Redesigning a minibinder against a Dyadobacter nucleotidyltransferase family protein

The target was a nucleotidyltransferase family protein from Dyadobacter.

Target sequence: MEFDNLGNLSPYTVIKTDWMTFEANFVHRFPQSITRKNLFGEFSDYLISLKNILGNDFFQWVDGSFVTNKLNPNDIDLVTFVDWEIYAANESKIDSLRDFRNNTDARIDGYFVPVYSENHKKHVLYQADNLQWLYQFSRSRTDRKKGFIQLNH

Starting binder: MSKEDKQILIIFIHLFAYVESALKEREKTGKYSSEDIKELRKEFIEHFKKRFKQYKRYAKKRQ

Predicted structure:
């Protein structure tokens, strides 16, 4: 993966990667950054909390300035895609985590999408959520195409 | 109407058209009852209404 002349990720698609490759490209590649190491530490801590609630069977989309060449991004934007049964079983804990972060100046900004398999009657609700976040994560505020990250854990 | 409001409205129109097309196809195949389709349409509208603030918040946050 590379940054284009505007500092956005290329190719302009969902770029699937792992945790180690993500750290290498967005933390280690920026040795002069004063924010990225601490943000990544906060993301790591958030991920531990999230795995305690959801287990390990989820994936995430990562967007925002952290996944650009900006030297000092101030936050990380996430969408967590998790099986609808796991989401429903833990909805109160997910809501509490989201409400706490919304009411503080938290630097990890997370949204959640329940995933319905293709054979489930509610699959269309997942498709709509997926398309909405795909649209927002694929375009900059100035309506330029950009890539973004998918993390499989 | 703000630029962000216009963007979210356009997204909703496309999402609604997509959902309606998908629901019509599922009803046509007979896999889902007409009552299932009515409930799913209602759930989509409520789902979008609940998420509207967060979609708009993210659209504004993108600088």
């Amino acid at each position: 993966m590379e940054f284009d002349n505007l500092g956005n990720l290329s190719p302009y698609t969902v770029i699937k990667t792992d945790w180690m490759t993500f750290e290498a490209n967005f933390v280690h590649r920026f040795p002069q950054s004063i924010t990225r190491k601490n943000l990544f530490g906060e993301f790591s801590d958030y991920l531990i909390s999230l795995k305690n609630i959801l287990g390990n069977d989820f994936f995430q989309w990562v967007d925002g300035s952290f996944v650009t060449n900006k030297l000092n991004p101030n936050d990380i934007d996430l969408v967590t895609f998790v099986d609808w049964e796991i989401y429903a079983a833990n909805e109160s804990k997910i809501d509490s985590l989201r409400d706490f972060r919304n009411n503080t100046d938290a630097r990890i900004d997370g949204y959640f999408v329940p995933v319905y398999s293709e054979n489930h009657k509610k699959h269309v609700l997942y498709q709509a959520d997926n398309l909405q976040w795909l649209y927002q994560f694929s375009r900059s505020r100035t309506d330029r195409k950009k890539g973004f990250i998918q993390l499989n854990h | 109407m703000s630029k962000e409001d216009k963007q979210i409205l356009i997204i909703f129109i496309h999402l609604f058209a997509y959902v309606e097309s998908a629901l019509k196809e599922r009803e046509k195949t007979g896999k889902y009852s007409s009552e299932d389709i009515k409930e799913l349409r209602k759930e989509f509208i409520e789902h979008f209404k609940k998420r509207f603030k967060q979609y708009k918040r993210y659209a504004k946050k993108r600088q």

Every structure and binding effect described here was computed, and none was measured.

The first variant combined L15F, V19Y and Y58I, and was predicted to be harmful. On the binder's second helix, Tyr58 had hydrogen bonded to target Asp63 and nestled among Asp77, Tyr111, Trp133, Gln136 and Phe137. Isoleucine reached only Tyr111 and Trp133. On the first helix, Phe15 lost target Leu131 and Gln132, and Tyr19 merely grazed Val124. Any of these losses could have mattered, and the starting design remained the template.

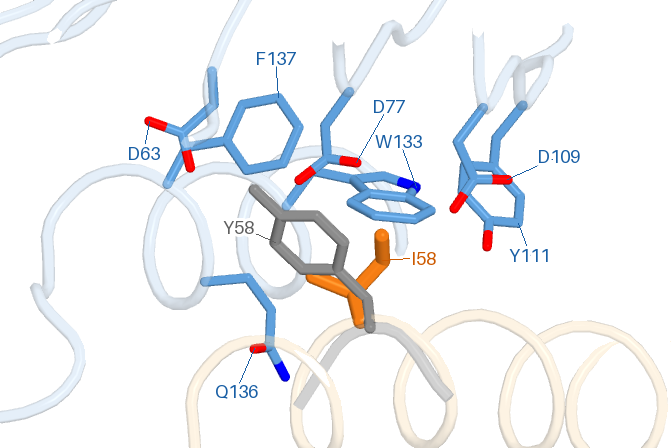
Y58I near target Asp63, Tyr111 and Trp133, with the old side chain gray, the new one orange and target residues blue. The close-ups each come from a single predicted structure, whose polar contacts are dashed; the text goes by what most predictions agree on, which may be fewer bonds.

R26K, R57H and Y58F together were predicted to be harmless, though no improvement. Phe58 gave up the bond to target Asp63 but kept the surrounding packing, suggesting that the ring mattered more than its hydroxyl. His57 lost arginine's salt bridge to target Asp109 and hydrogen bond to Tyr111, while position 26 stayed peripheral. The template was unchanged.

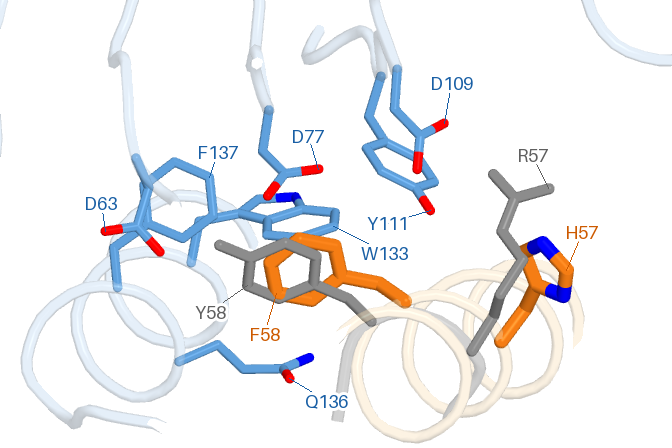
Y58F and R57H beside target Asp63, Asp109 and Tyr111.

With F12I, Q54D and R62K, the modelled interaction got stronger. Asp54, on the second helix, still lay against target Tyr111 and added salt bridges to Arg98 and Arg101. Placing an acid beside two arginines was the likeliest benefit, although it was not tested alone. Lys62 preserved the backbone hydrogen bonds of the binder's tail, and position 12 had no stable contact with the target. This variant became the template.

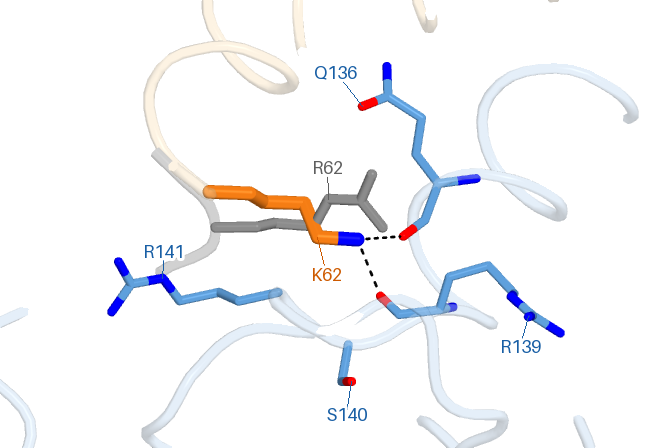
R62K beside target Gln136, Arg139 and Arg141.

L9V, D54E and Y55Q weakened the modelled interaction and were dropped. Glu54 kept the negative charge but lost both salt bridges, so side-chain length seemed to matter. Gln55 gained a hydrogen bond to target Gln136 but lost the one tyrosine had made to Asp129. Position 9 lay outside the interface.

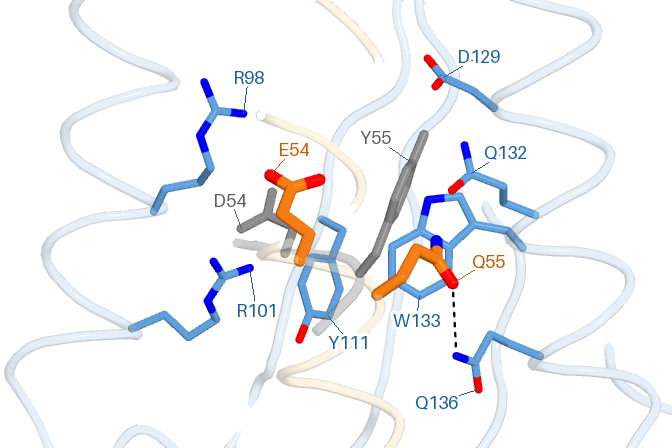
Y55Q and D54E with target Arg98, Arg101, Asp129 and Gln136.

A variant with Y18F, Y32D and Q63G left the modelled interaction about the same and was not adopted. Phe18 still rested on target Gln127 and Leu131, without tyrosine's hydrogen bond. Asp32, in the loop between the helices, lost touch with target Lys121, and the terminal Gly63 lost a backbone bond to Arg141. Those contacts appeared dispensable in this combination.

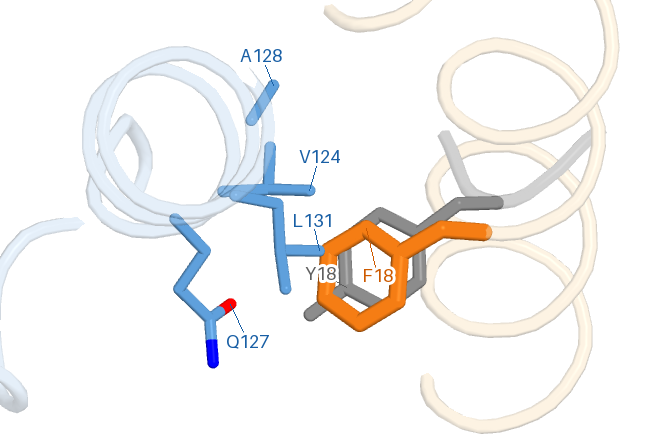
Y18F near target Gln127 and Leu131.

V19Y, Y55L and R57H were predicted to be harmful as a set. Leu55 retained only target Gln132, losing Trp133 and the bonds to Asp129 and Gln136. Tyr19 did pack against the target this time, and His57 hydrogen bonded to Asp109, making the loss of Tyr55 the most plausible cause. The template stayed.

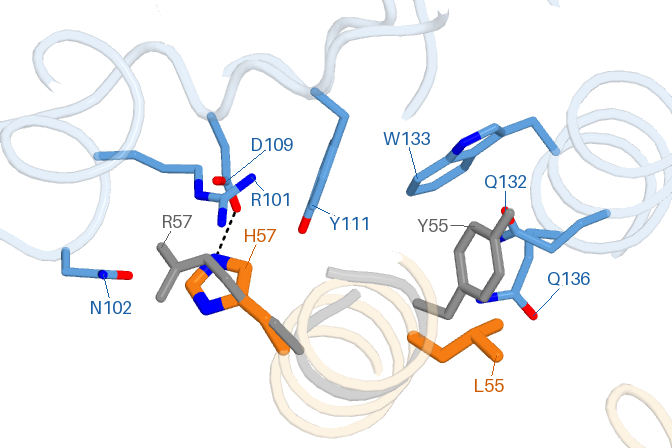
R57H and Y55L with target Asp109, Tyr111, Gln132 and Trp133.

The combination of L40E, R51Y and A59K was predicted to be very harmful and was discarded. In the template, these second-helix residues had packed against target Lys121 and Lys122, hydrogen bonded to Tyr87, and made a backbone bond to Gln136, respectively. No reliable binding arrangement emerged for the variant, so its contacts could not explain the result.

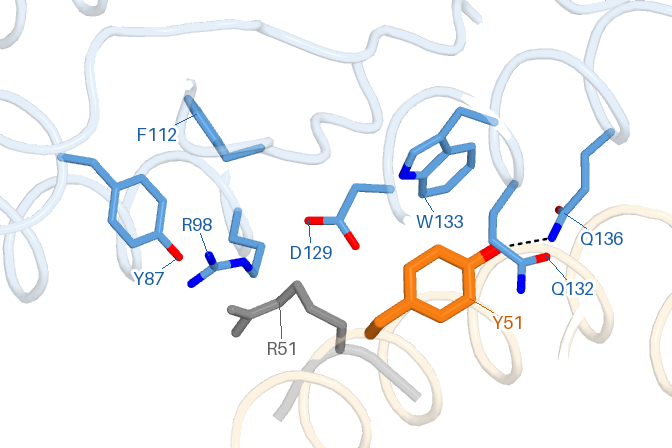
R51Y with target Tyr87, Arg98 and Asp129.

The modelled interaction became much weaker with E43Y, Y58L and Q63H, and none was kept. Leu58 no longer reached target Asp63, Asp77 or Tyr111, again suggesting that an aliphatic side chain could not stand in for the ring. Tyr43 also traded a salt bridge with target Lys122 for simple packing, and His63 lost contact with Arg141.

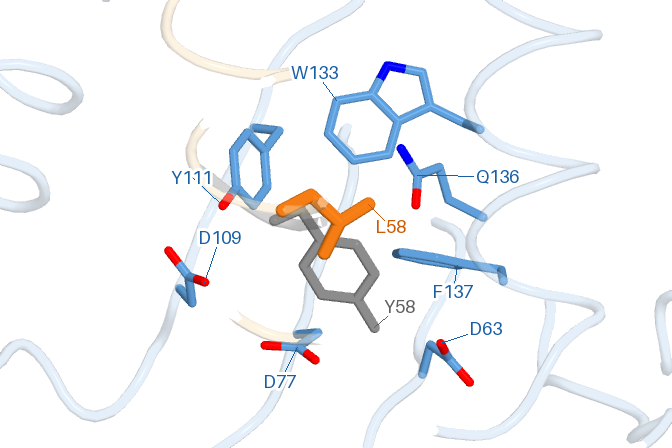
Y58L among target Asp63, Tyr111, Trp133 and Phe137.

V19R, A22I and R57K were predicted to be harmful, leaving the template in place. Arg19 abandoned target Val124, a nonpolar partner poorly suited to a charged side chain, although Ile22 now touched it. Lys57 maintained the salt bridge to target Asp109 but lost the hydrogen bond to Tyr111.

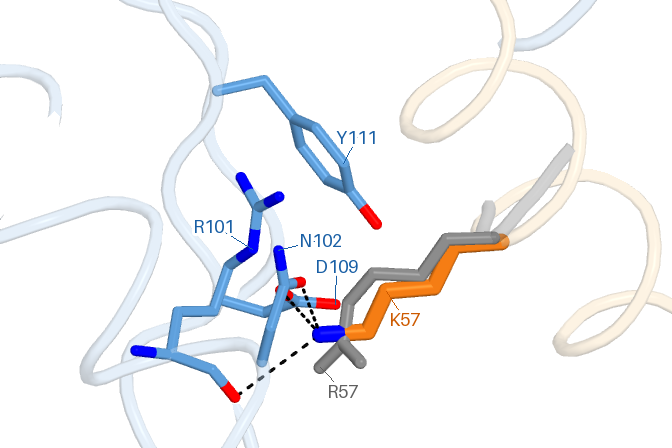
R57K near target Arg101, Asp109 and Tyr111.

Pairing L40E with Q63E gave a weaker modelled interaction, and the pair was set aside. An acid might have seemed a natural match for target Lys121 and Lys122, but Glu40 formed no salt bridge and only brushed Lys121. Leucine had probably been using the lysines' hydrocarbon stems as a nonpolar surface. Glu63 also lost the backbone bond to target Arg141.

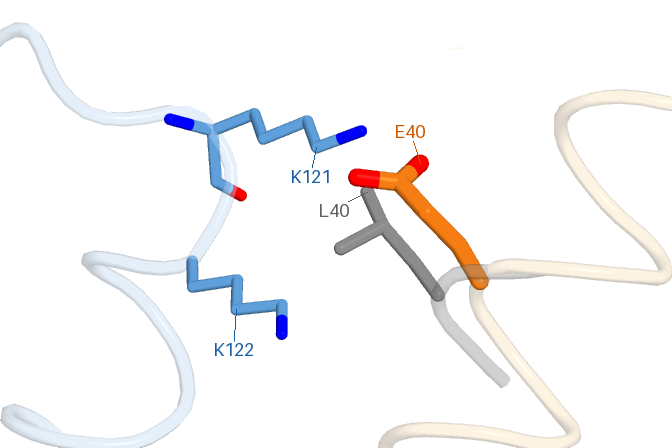
L40E beside target Lys121 and Lys122.

E43D with F44Y was predicted to be harmful and was not retained. Asp43 preserved the salt bridge to target Lys122, whereas Tyr44 lost most of phenylalanine's packing against Leu125 and Ala128. A hydroxyl may have suited this nonpolar patch poorly, though the shorter acid could also have contributed.

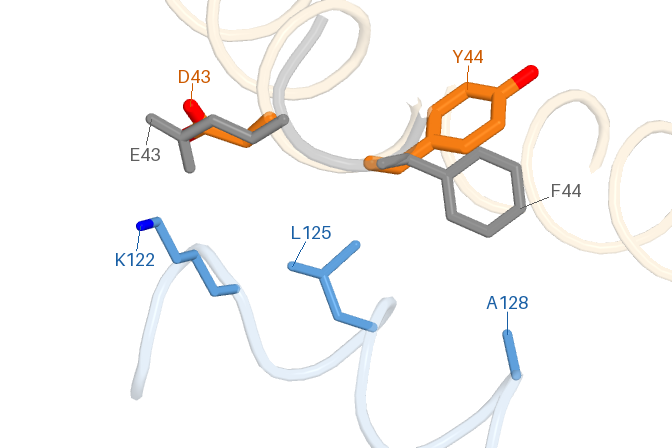
E43D and F44Y with target Lys122, Leu125 and Ala128.

D54H, Y58M and A59N made the modelled interaction far weaker, so the template stood. His54 lacked the salt bridges to target Arg98 and Arg101, and the flexible Met58 held only Asp77 and Trp133. Asn59 lost the backbone bond to target Gln136. Several neighboring anchors had thus been disturbed at once.

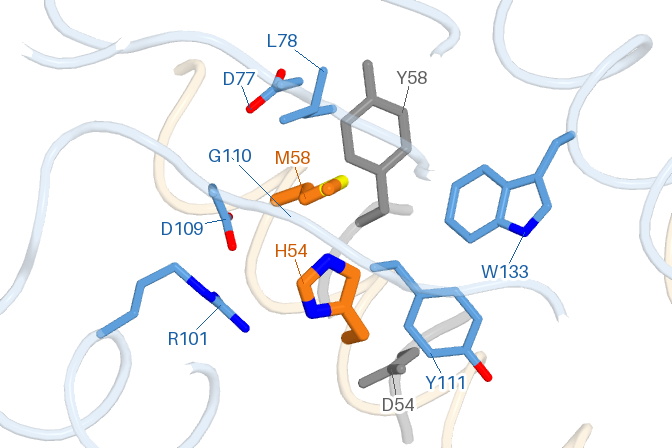
Y58M and D54H near target Asp77, Arg101, Tyr111 and Trp133.

V19A and Y32L were predicted to be harmful and went no further. Leu32 still leaned on target Lys121, but Ala19 scarcely reached Val124. Together with the tyrosine and arginine variants, this suggested that valine was a good fit at position 19.

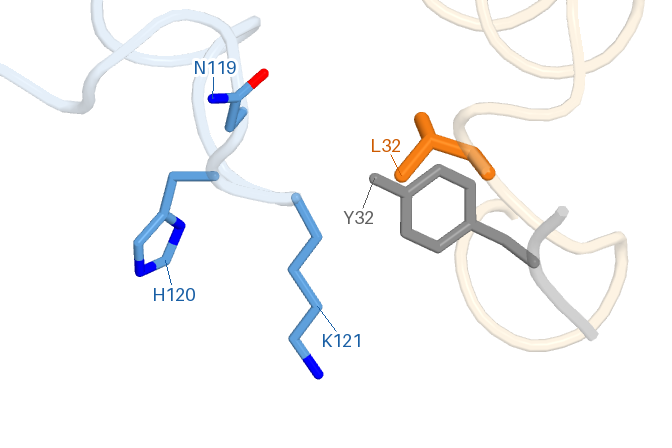
Y32L beside target His120 and Lys121.

L15V and D36E were predicted to be helpful, and this variant became the template. Val15 kept leucine's contacts with target Ala128, Leu131 and Gln132, while binder Ile11 gained packing on Gln132 and His14 on Tyr135. The smaller side chain may have let the first helix settle more snugly. Glu36, on the second helix, only skimmed target Lys121, but its share could not be separated.

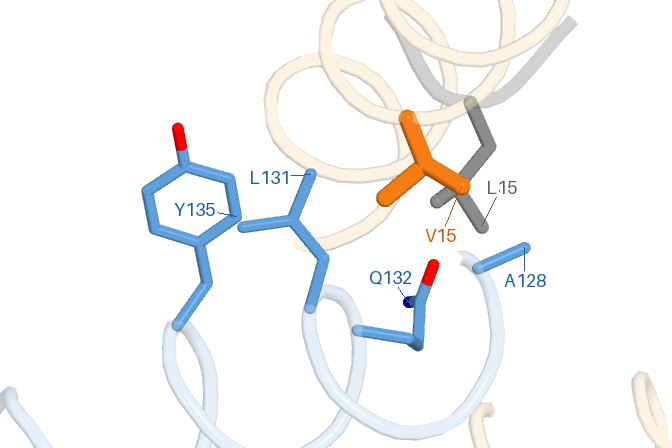
L15V among target Ala128, Leu131, Gln132 and Tyr135.

With L23Q and Y58F, the modelled interaction got much weaker, and both were rejected. Phe58 again kept its packing and lost the bond to target Asp63, a change tolerated earlier. Leu23 had hardly touched the target, yet several first-helix contacts disappeared. Gln23 may have disturbed the binder's own packing, or the hydroxyl may have mattered more in this template; the contacts did not settle it.

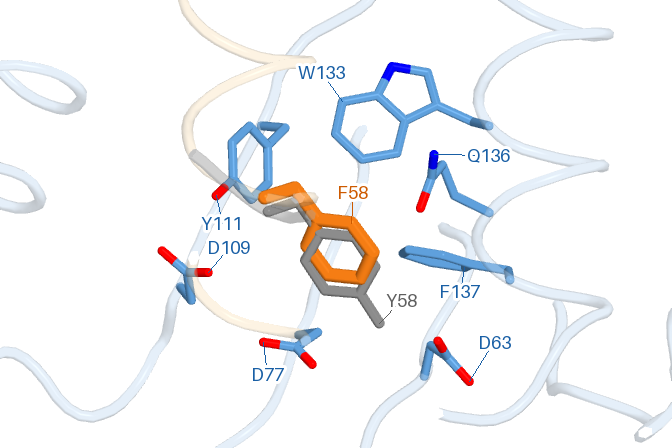
Y58F with target Asp63, Asp77, Tyr111 and Trp133.

I11F plus E43D was predicted to be harmful, so the template was kept. On the first helix, Phe11 gained target Leu131 and lost Gln136, while position 43 remained marginal. Farther away, binder Tyr55 lost its bond to Asp129 and its packing on Trp133, which may have been the real cost.

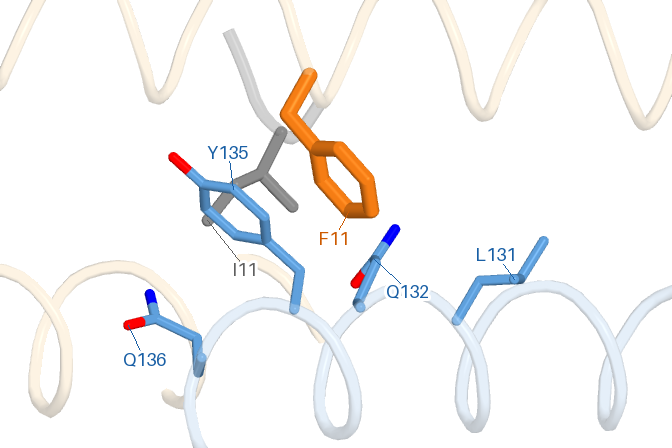
I11F near target Leu131, Gln132, Tyr135 and Gln136.

R26F, L40F and K62E were predicted to be strongly harmful and were left behind. Glu62 lost lysine's hydrogen bonds to the backbone of target Gln136 and Arg139 and sat close to Asp77, where like charges probably repelled. Phe40 lost target Lys122, and Phe26 made only glancing contact.

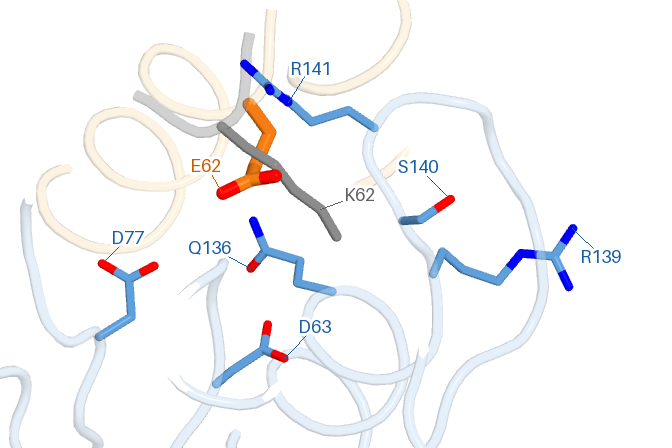
K62E near target Asp77, Gln136 and Arg139.

I8L, I11F and R57H strengthened the modelled interaction and gave a new template. Phe11 now lay against target Tyr135, Gln136 and Arg139, and binder Gln7 gained a hydrogen bond to Asp143. His57 gave up the Asp109 salt bridge but kept the bond to Tyr111, packed on Phe100 and no longer put a full positive charge beside Arg101. Leu8 stayed at the margin. Since I11F and R57H had each appeared in weaker variants, the benefit seemed to depend on the combination.

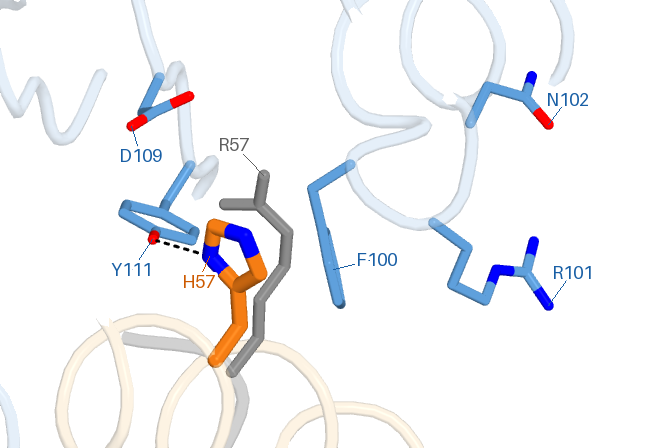
R57H with target Phe100, Arg101, Asp109 and Tyr111.

L8Y and H47Y were predicted to be harmful and were not carried forward. On the second helix, Tyr47 reproduced histidine's contacts with target Pro114, Leu125 and Asp129, and Tyr8 added contacts with Gln132 and Tyr135. However, binder Phe11 shifted away from Gln136 and Arg139, and Gln7 lost Asp143. The bulkier Tyr8 may have displaced its neighbors.

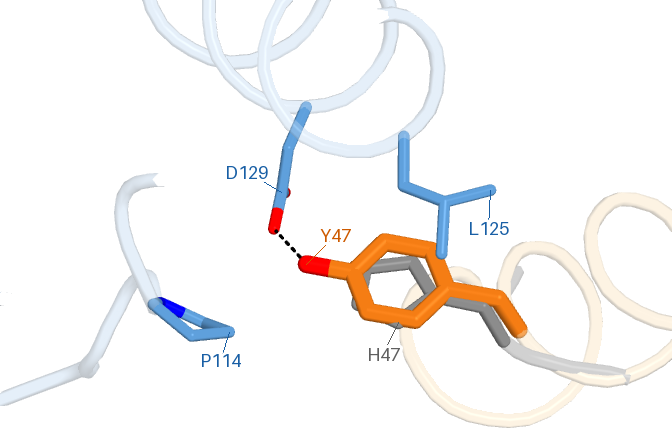
H47Y beside target Pro114, Leu125 and Asp129.

The best design was therefore the template carrying I8L, I11F, F12I, L15V, D36E, Q54D, R57H and R62K. It was predicted to be far better than the start, with a confidently modelled interface.

Final binder: MSKEDKQLLIFIIHVFAYVESALKEREKTGKYSSEEIKELRKEFIEHFKKRFKDYKHYAKKKQ

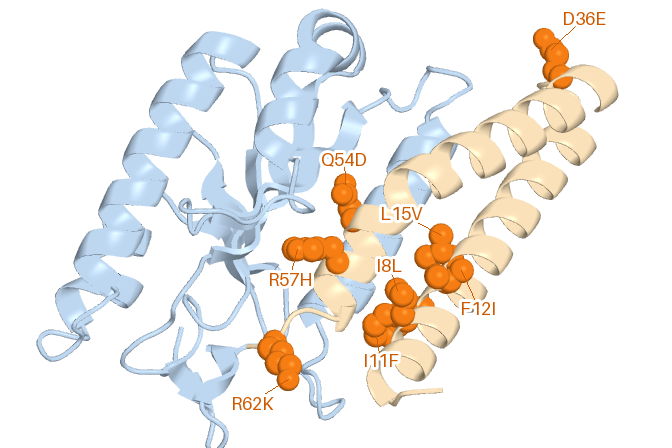
The final complex, with the target pale blue, the binder pale orange and side chains that differ from the start as orange spheres.

Overall, the predictions favored a binder anchored by aromatic residues on its second helix: Tyr58 in the pocket around target Tyr111, Trp133 and Phe137, and Tyr55 against Trp133, with Tyr55 and His47 both bonding to Asp129. They favored a short acid at 54 facing target Arg98 and a positively charged tail, with Lys61 meeting Asp75, Asp77 and Asp109. Along the target helix from Val124 to Tyr135, they preferred compact valines at 15 and 19 and phenylalanine at 44, with Leu40 against the nearby lysine stems. Phe11 and His57 were favored only in the right company.

The predictions argued against nonaromatic residues at 55 or 58, acids at 40 or 62, and extra bulk at 15 or 19. Because every variant combined replacements, these preferences remained inferences, best supported where several variants agreed.